# Tuning a helical minibinder against a putative pre-16S rRNA nuclease

The target, from a Planctomycetota bacterium and possibly just one domain of the protein: MSQQAPPSAPPPPPPGKVLAVDPGERRIGFAISDPERKFSFPLTQIERTTPERDAIRVIELVKEERVVLIVVGLPLLGRGEEGASADRARALGTWLAQVTGLPIVYCDESYSTRLAEKKLWAAGLSHAQRKARRDAVAAQGILETWIESGCPEGRPDSAGP

The 63-residue starting binder: MLTREEVIKEIEKLSEEFKKKYNPKKIKFLEKFMIRRAKNSDNPQEVFEDFLFFLLLMIIFKQ

Modelled complex:
Amino acid sequence: MSQQAPPSAPPPPPPGKVLAVDPGERRIGFAISDPERKFSFPLTQIERTTPERDAIRVIELVKEERVVLIVVGLPLLGRGEEGASADRARALGTWLAQVTGLPIVYCDESYSTRLAEKKLWAAGLSHAQRKARRDAVAAQGILETWIESGCPEGRPDSAGP
Amino acid sequence: MLTREEVIKEIEKLSEEFKKKYNPKKIKFLEKFMIRRAKNSDNPQEVFEDFLFFLLLMIIFKQ
Repeated sequence: MSQQAPPSAPPPPPPGKVLAVDPGERRIGFAISDPERKFSFPLTQIERTTPERDAIRVIELVKEERVVLIVVGLPLLGRGEEGASADRARALGTWLAQVTGLPIVYCDESYSTRLAEKKLWAAGLSHAQRKARRDAVAAQGILETWIESGCPEGRPDSAGP
Repeated sequence: MLTREEVIKEIEKLSEEFKKKYNPKKIKFLEKFMIRRAKNSDNPQEVFEDFLFFLLLMIIFKQ
């Protein structure tokens, strides 16, 4: 028996922080939102190791930052088609859902890597400084795109058991 | 190398200066976020470097 929210319900809480993920081949980039999903910031990047060690790192990150939703970058071909990179992104999203128990949504990230490189070059960072931040800044670009699109699709199931 | 307490003080100082010229709601959240990270990090100096990087991006791309 489902119920409508009562008319006098208290104002809804903020939607909660979103973690964006840039699914690189050797590294995974992360960015974080504020709880109201207005701003995005690069957070960190990790080098891929074993799935077990990577899971530990991701679970700790999600818990520490109190993440409630994960956005995974979905690199599309120039015609909106999915290719091998998109397949890898979807496999990563499936794995993240299993590891964290959090809802996963996907976001077109066709421009996020180019914007990240532009930001890093414009900031005048050394090669080492750019490498250390590149994937986190790309993840920030994914999150910015998702926020600017109105935080689409993948509303968490707030009616859970 | 700055201590954790010195990092927090510098974040607060720079955030107050940046609020005068840049989006104060964004700076307020960034300040809060980075202070929490500095308090919880094994490497507060690295947190401070990230904070400076975020401010620099605001300078370059907010114009």

The site has two parts. The binder's second helix lies across target strands and loops around Phe39, Phe41 and Leu43, while its third helix reaches from target Pro42 to a helical region around Lys119, Leu120, Arg133 and Val137. All structures and outcomes here are model predictions, so experiments could tell a different story.

## Around target Phe39, Phe41 and Pro42

Trial 1 combines K26V and D50R, and the short version is that predicted binding gets much worse. Binder Lys26 originally lies against target Phe39 and Phe41, and binder Asp50 forms a salt bridge with target Arg133. Valine shortens the first side chain, and arginine could turn the bridge into repulsion. The variant cannot be placed reliably, so both explanations are guesses, and the starting design stays.

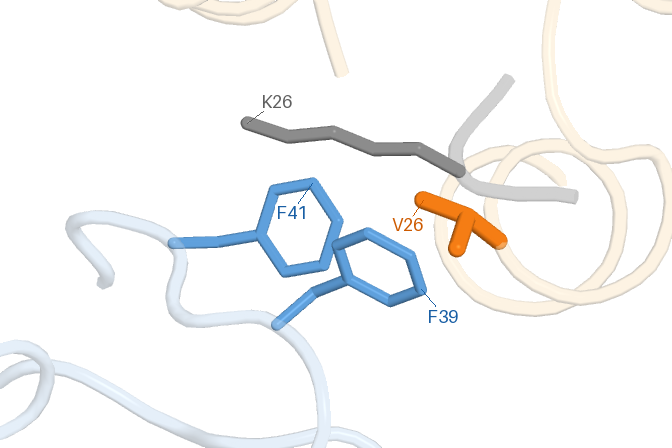
K26V beside target Phe39 and Phe41, with the old side chain in gray, the new one in orange and target residues in blue. Dashes in these pictures mark polar contacts in a single prediction; the discussion ignores those that don't recur across predictions.

Trial 2 is K25G, with no real predicted change from the best design so far. Lysine and glycine both only graze target Phe39, suggesting that this side chain contributes little. The swap is not kept.

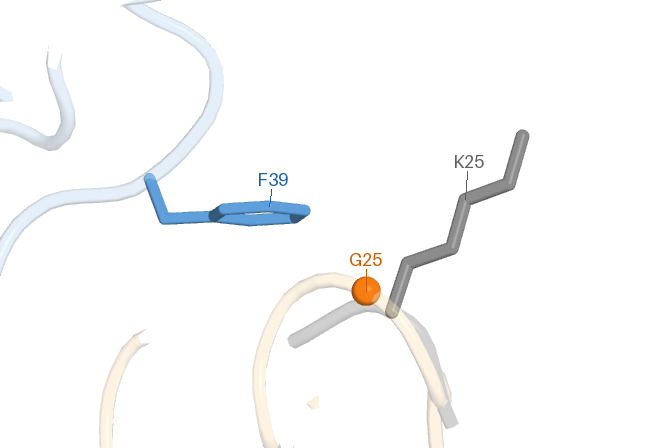
K25G next to target Phe39.

In trial 3, F54N gives an affinity that is predicted to improve. Binder Phe54 rests on target Pro42, whereas asparagine just brushes Pro42 and Phe41, and binder Leu57 also loses its contact with target Lys119. Lighter contact does not explain a gain, though the bulky ring may have been an awkward fit. Asn54 carries forward.

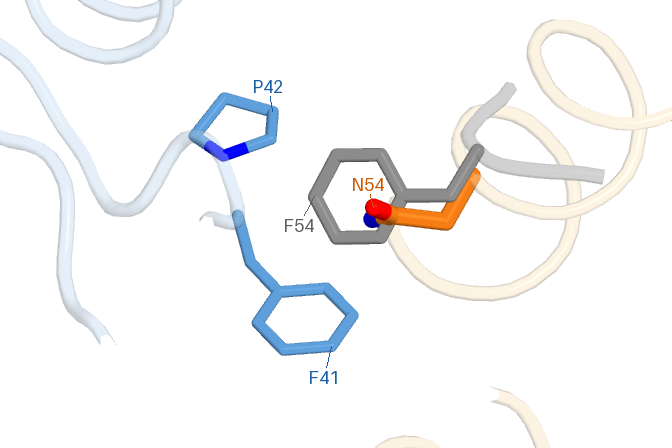
F54N near target Phe41 and Pro42.

## Target Lys119 and the Phe39 loop

In the E49R and F61R variant of trial 4, modelled binding is about as strong as in the best design so far. Binder position 49 only skims target Arg133 either way. At 61, phenylalanine lies along target Lys119, while arginine makes a hydrogen bond to target Gln140 and a salt bridge to Glu144 but puts its charge near Lys119. Those effects may cancel, and neither swap stays.

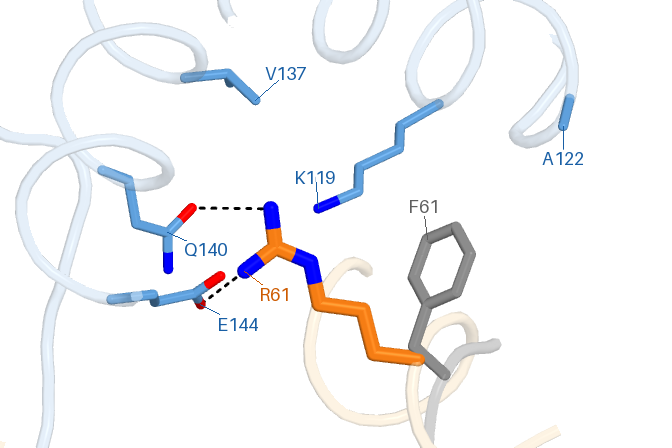
F61R among target Lys119, Ala122, Val137, Gln140 and Glu144.

Trial 5 evaluates K25A with K26R, which helps predicted binding. Binder Ala25 still touches target Phe39, without the positive charge that lysine held near target Lys38. Binder Arg26 keeps the contacts with Phe39 and Phe41 and adds a hydrogen bond to the backbone of target Ser40. Either could account for the gain, and both carry forward.

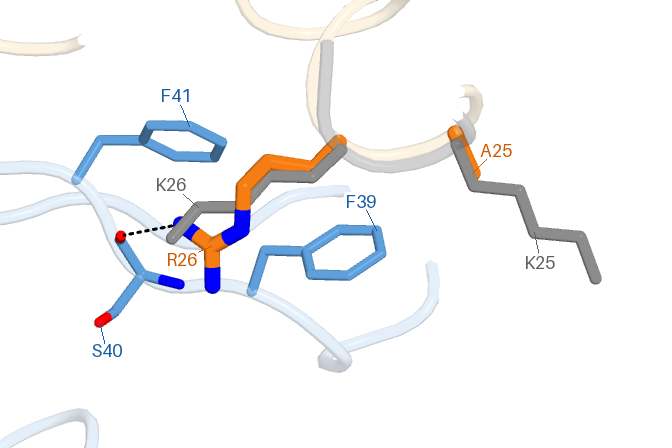
K26R and K25A beside target Phe39, Ser40 and Phe41.

The short version for trial 6, N54R with F61Q, is much weaker predicted binding. Binder Arg54 replaces a light touch with hydrogen bonds to the backbone of target Pro42 and Leu43. Binder Gln61 stays against target Lys119 and adds a hydrogen bond to Gln140. These contacts do not explain the loss, although polar groups pay a price for leaving water that new bonds may not repay. The pair is dropped.

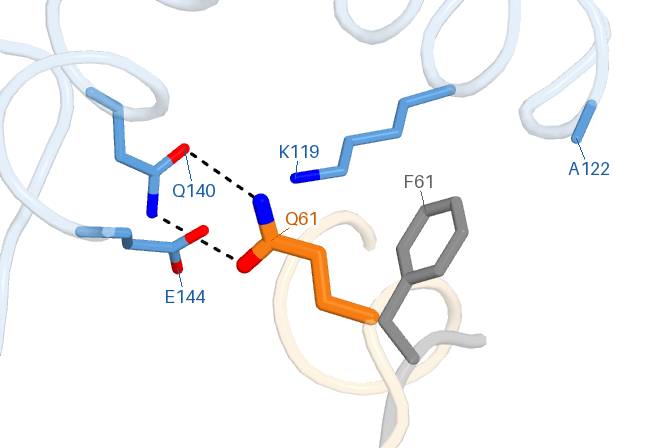
F61Q with target Lys119, Ala122, Gln140 and Glu144.

## Target Phe41 and its neighbors

Trial 7, L30Y with F61R, is a large predicted regression from the best design so far. Binder Tyr30 meets target Phe41 as leucine does, and Arg61 again pairs with target Glu144 close to Lys119, this time without the Gln140 bond. F61R was tolerated in trial 4, so suspicion falls on tyrosine's bulk, but the accompanying residues differ. Neither swap is kept.

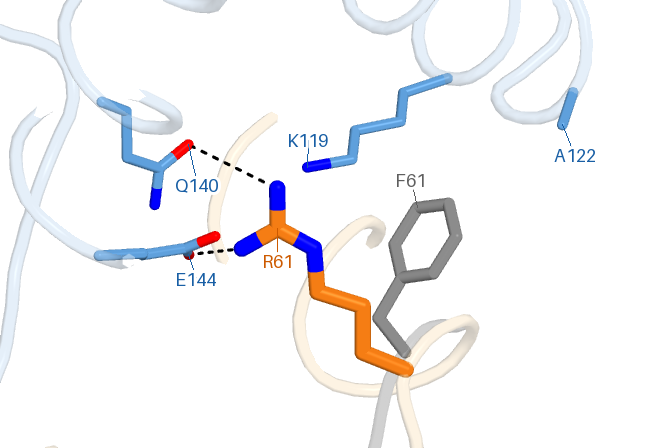
F61R near target Lys119, Ala122, Gln140 and Glu144.

In trial 8, A25K and L30M together compromise the computed affinity. The partners stay the same, with binder position 25 on target Phe39 and position 30 on Phe41. Restoring lysine may undo part of trial 5's gain, or flexible methionine may fit less snugly than leucine. Ala25 and Leu30 remain.

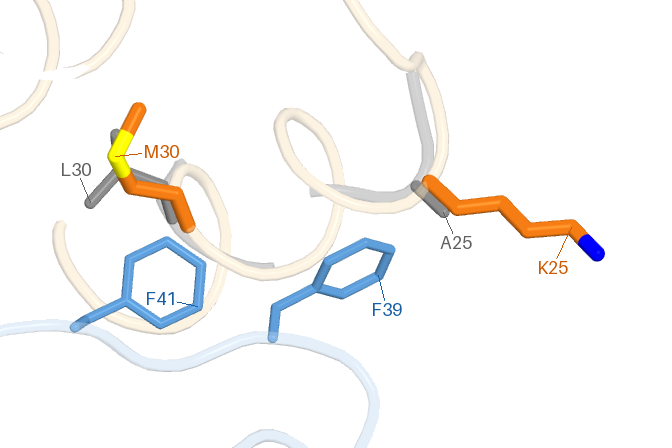
A25K and L30M against target Phe39 and Phe41.

With A25E and R26K in trial 9, binding is expected to be about as strong as in the best design so far. Binder Glu25 keeps the Phe39 contact and forms a salt bridge with target Lys38, though it also sits near the negative target Glu36. Binder Lys26 still covers both target rings but loses the Ser40 hydrogen bond. That bond seems dispensable, at least with glutamate next door. The pair is not adopted.

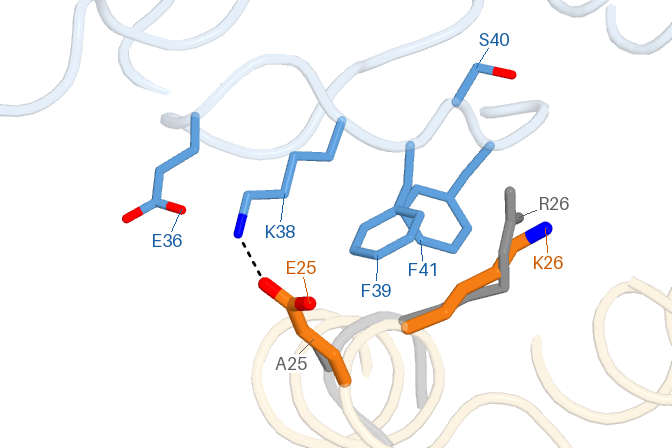
R26K and A25E with target Glu36, Lys38, Phe39, Ser40 and Phe41.

## The patches at target Pro35 and Leu120

Trial 10 tests F29L with F53W, which badly hurts modelled binding. Binder Phe29 spans target Lys17, Asp34, Pro35 and Phe41, but leucine reaches only Phe41. Binder Trp53 retains phenylalanine's contacts with target Leu120, Arg133 and Val137 and adds Leu125, while binder Leu57 regains target Lys119. Lost coverage at 29 is the more visible problem, though tryptophan may also be too large. Both swaps are discarded.

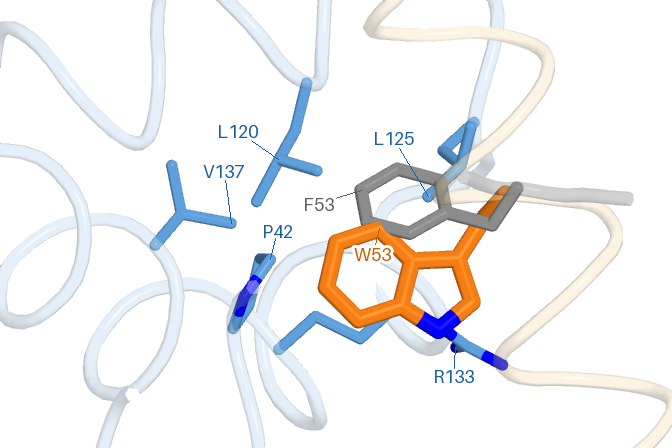
F53W among target Pro42, Leu120, Leu125, Arg133 and Val137.

For N23W, R26V and F29K in trial 11, the short version is far poorer predicted binding. Binder Asn23, in a loop, touches target Phe39, but tryptophan finds no lasting partner. Binder Val26 keeps both aromatic contacts and loses the Ser40 bond. Binder Lys29 makes salt bridges to target Asp34 and Glu36 while leaving Lys17 and Pro35. Binder Phe33 and Phe61 pick up target Phe41 and Ala122, respectively. Charge pairs may be a poor substitute for the ring at 29, but the three swaps cannot be separated, and none stays.

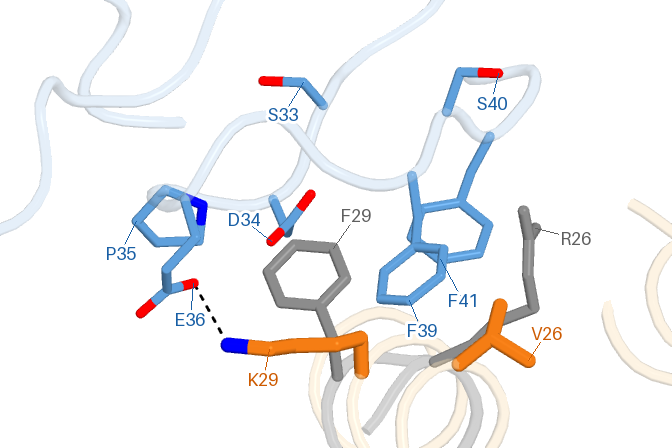
F29K and R26V along target Ser33, Asp34, Pro35, Glu36, Phe39, Ser40 and Phe41.

## Target Leu43, Glu65 and Arg133

Trial 12, F33L with E46A, is a predicted improvement on the best design so far. Binder Leu33 keeps phenylalanine's hydrophobic contacts with target Ile32 and Leu43 but no longer touches Glu65. Binder position 46 makes no consistent target contact before or after. Taking a greasy ring away from a carboxylate could help, as could alanine's preference for helices. Both carry forward.

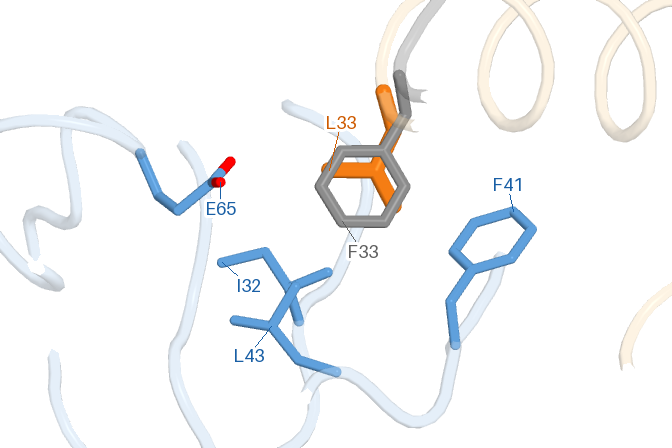
F33L beside target Ile32, Phe41, Leu43 and Glu65.

Introduced in trial 13, L30Q and L33A sharply reduce the expected affinity. Binder Gln30 still meets target Phe41, now with a polar side chain, and binder Ala33 falls short of target Ile32 and Leu43. Both remove hydrophobic surface from this face of the helix, a plausible reason for the loss. The leucines stay.

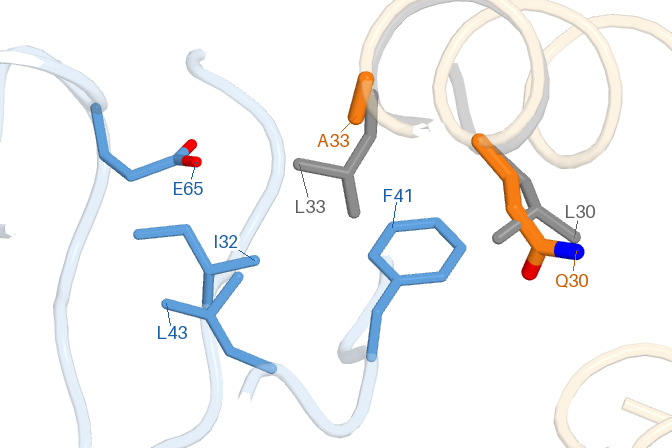
L33A and L30Q near target Ile32, Phe41, Leu43 and Glu65.

In trial 14, the variant with K13R, D42K and D50G is predicted to bind more strongly than the best design so far. Binder positions 13 and 42 do not engage the target before or after, and Gly50 gives up the salt bridge to target Arg133, merely grazing it.

Other contacts shift too. Binder Arg36 gains a hydrogen bond to the backbone of target Glu64, binder Arg37 forms a salt bridge with Glu65, and binder Leu57 settles on target Pro42. Meanwhile, binder Leu33 eases away from target Ile32 and Leu43, and binder Leu56 from Ala123. The binder may be seating itself differently, with no single swap identifiable as the cause. All three are kept.

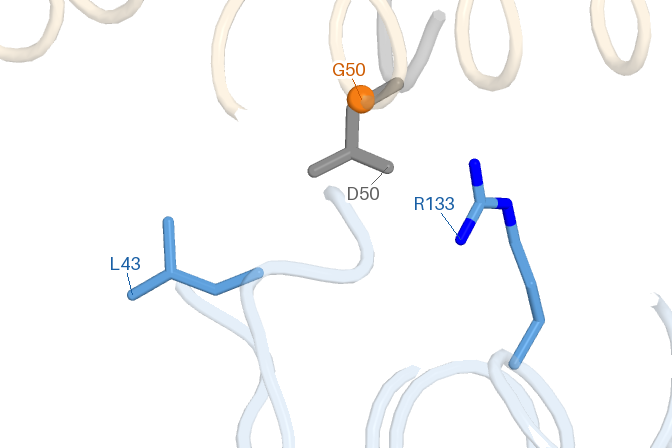
D50G near target Leu43 and Arg133.

## From target Phe39 across to the helical face

Trial 15 evaluates A25P with L56Y, which greatly harms predicted binding. Beforehand, binder Ala25 touches target Phe39, and binder Leu56 sits at the fringe of target Ala123 and Leu125. The variant has no trustworthy binding position to inspect. Proline may disturb the second helix, or tyrosine may crowd the edge of the interface. Both are dropped.

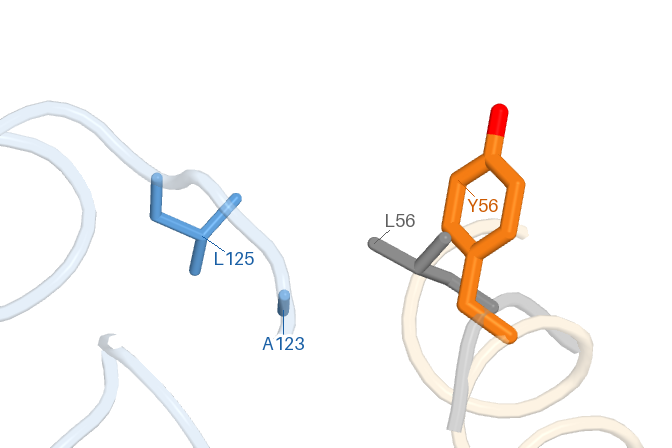
L56Y near target Ala123 and Leu125, with the variant overlaid on the earlier design's pose.

The short version for trial 16, with L33Y, R37E and F53G, is a steep fall in predicted binding, and the binder's placement is uncertain. Glycine removes the ring that meets target Pro42, Leu120, Leu125, Arg133 and Val137. Glutamate reverses the charge that pairs with target Glu65, and tyrosine adds bulk where binder Leu33 only brushes the target. Any of these could contribute, and none is kept.

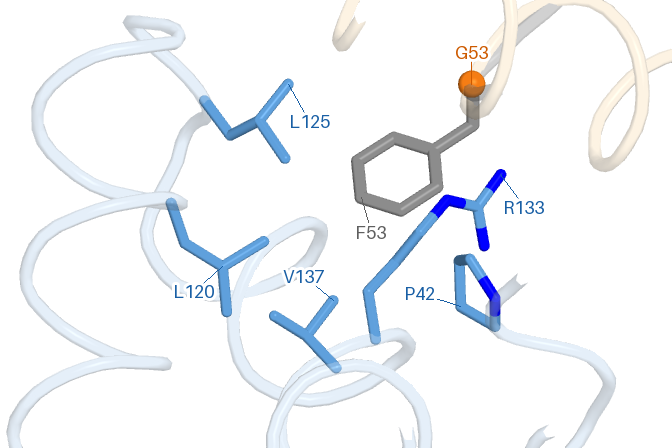
F53G with target Pro42, Leu120, Leu125, Arg133 and Val137, shown with the variant superimposed on the earlier design's pose.

Trial 17, combining N23F, F29Y and F53W, is a major predicted step back from the best design so far. Binder Phe23 loses asparagine's contact with target Phe39. Binder Tyr29 keeps target Asp34, Pro35 and Phe41 but loses Lys17 and Ser33. Binder Trp53 keeps target Pro42, Arg133 and Val137 but leaves Leu120 and Leu125. Binder Leu33 gains target Phe41, while Leu57 comes off Pro42. The larger side chains seem to fit less well, and all three are set aside.

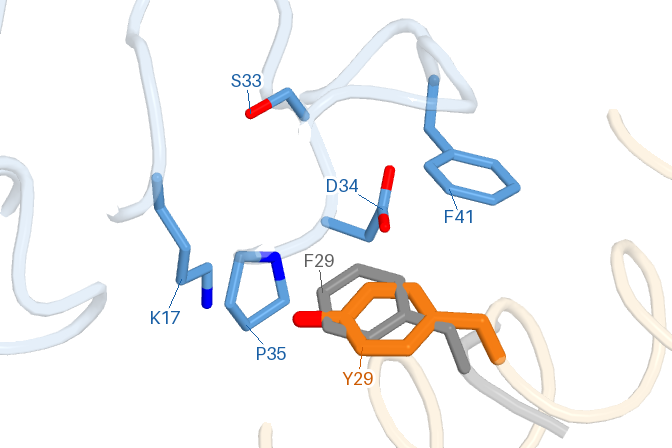
F29Y among target Lys17, Ser33, Asp34, Pro35 and Phe41.

## The whole interface

The overall best is the trial 14 design, which carries K13R, K25A, K26R, F33L, D42K, E46A, D50G and F54N. It is predicted to bind far better than the start, with a confidently modelled interface.

Its sequence: MLTREEVIKEIERLSEEFKKKYNPARIKFLEKLMIRRAKNSKNPQAVFEGFLFNLLLMIIFKQ

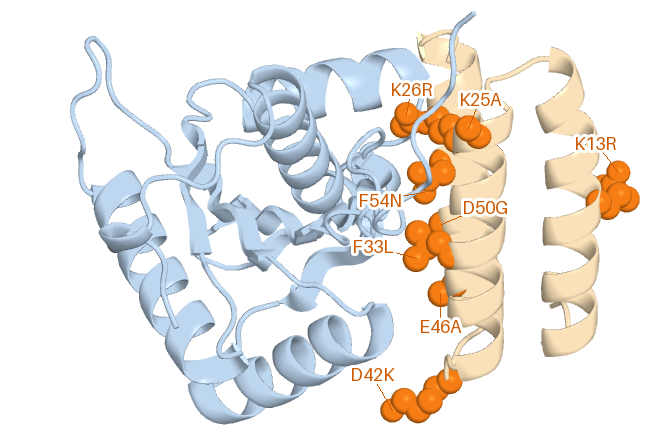
The final complex, with the target in pale blue, the binder in pale orange and side chains that differ from the start as orange spheres.

The predictions favor phenylalanine at binder position 29, over target Pro35 and Phe41, and at 53, against target Pro42, Leu120, Leu125 and Val137. Every variant replacing either ring fares much worse, although each also carries other swaps. Around target Phe39 and Phe41, the favored binder has Asn23, a long basic residue at 26 and leucine at 30, with alanine a good option at 25.

The preferred design also has leucine at 33, arginines at 36 and 37 facing target Glu65, and modest asparagine at 54 beside target Pro42. Binder Leu57, Ile60 and Phe61 supply hydrophobic contact with target Pro42, Ala123 and Lys119, respectively. The salt bridge to target Arg133 appears optional.

On this evidence, mostly from combined swaps, be wary of proline at binder position 25, valine at 26, large aromatics at 23, 30 or 56, and reversed charges at 37 or 50. The predictions favor well-fitted nonpolar contact, and extra hydrogen bonds or salt bridges do not reliably improve on it.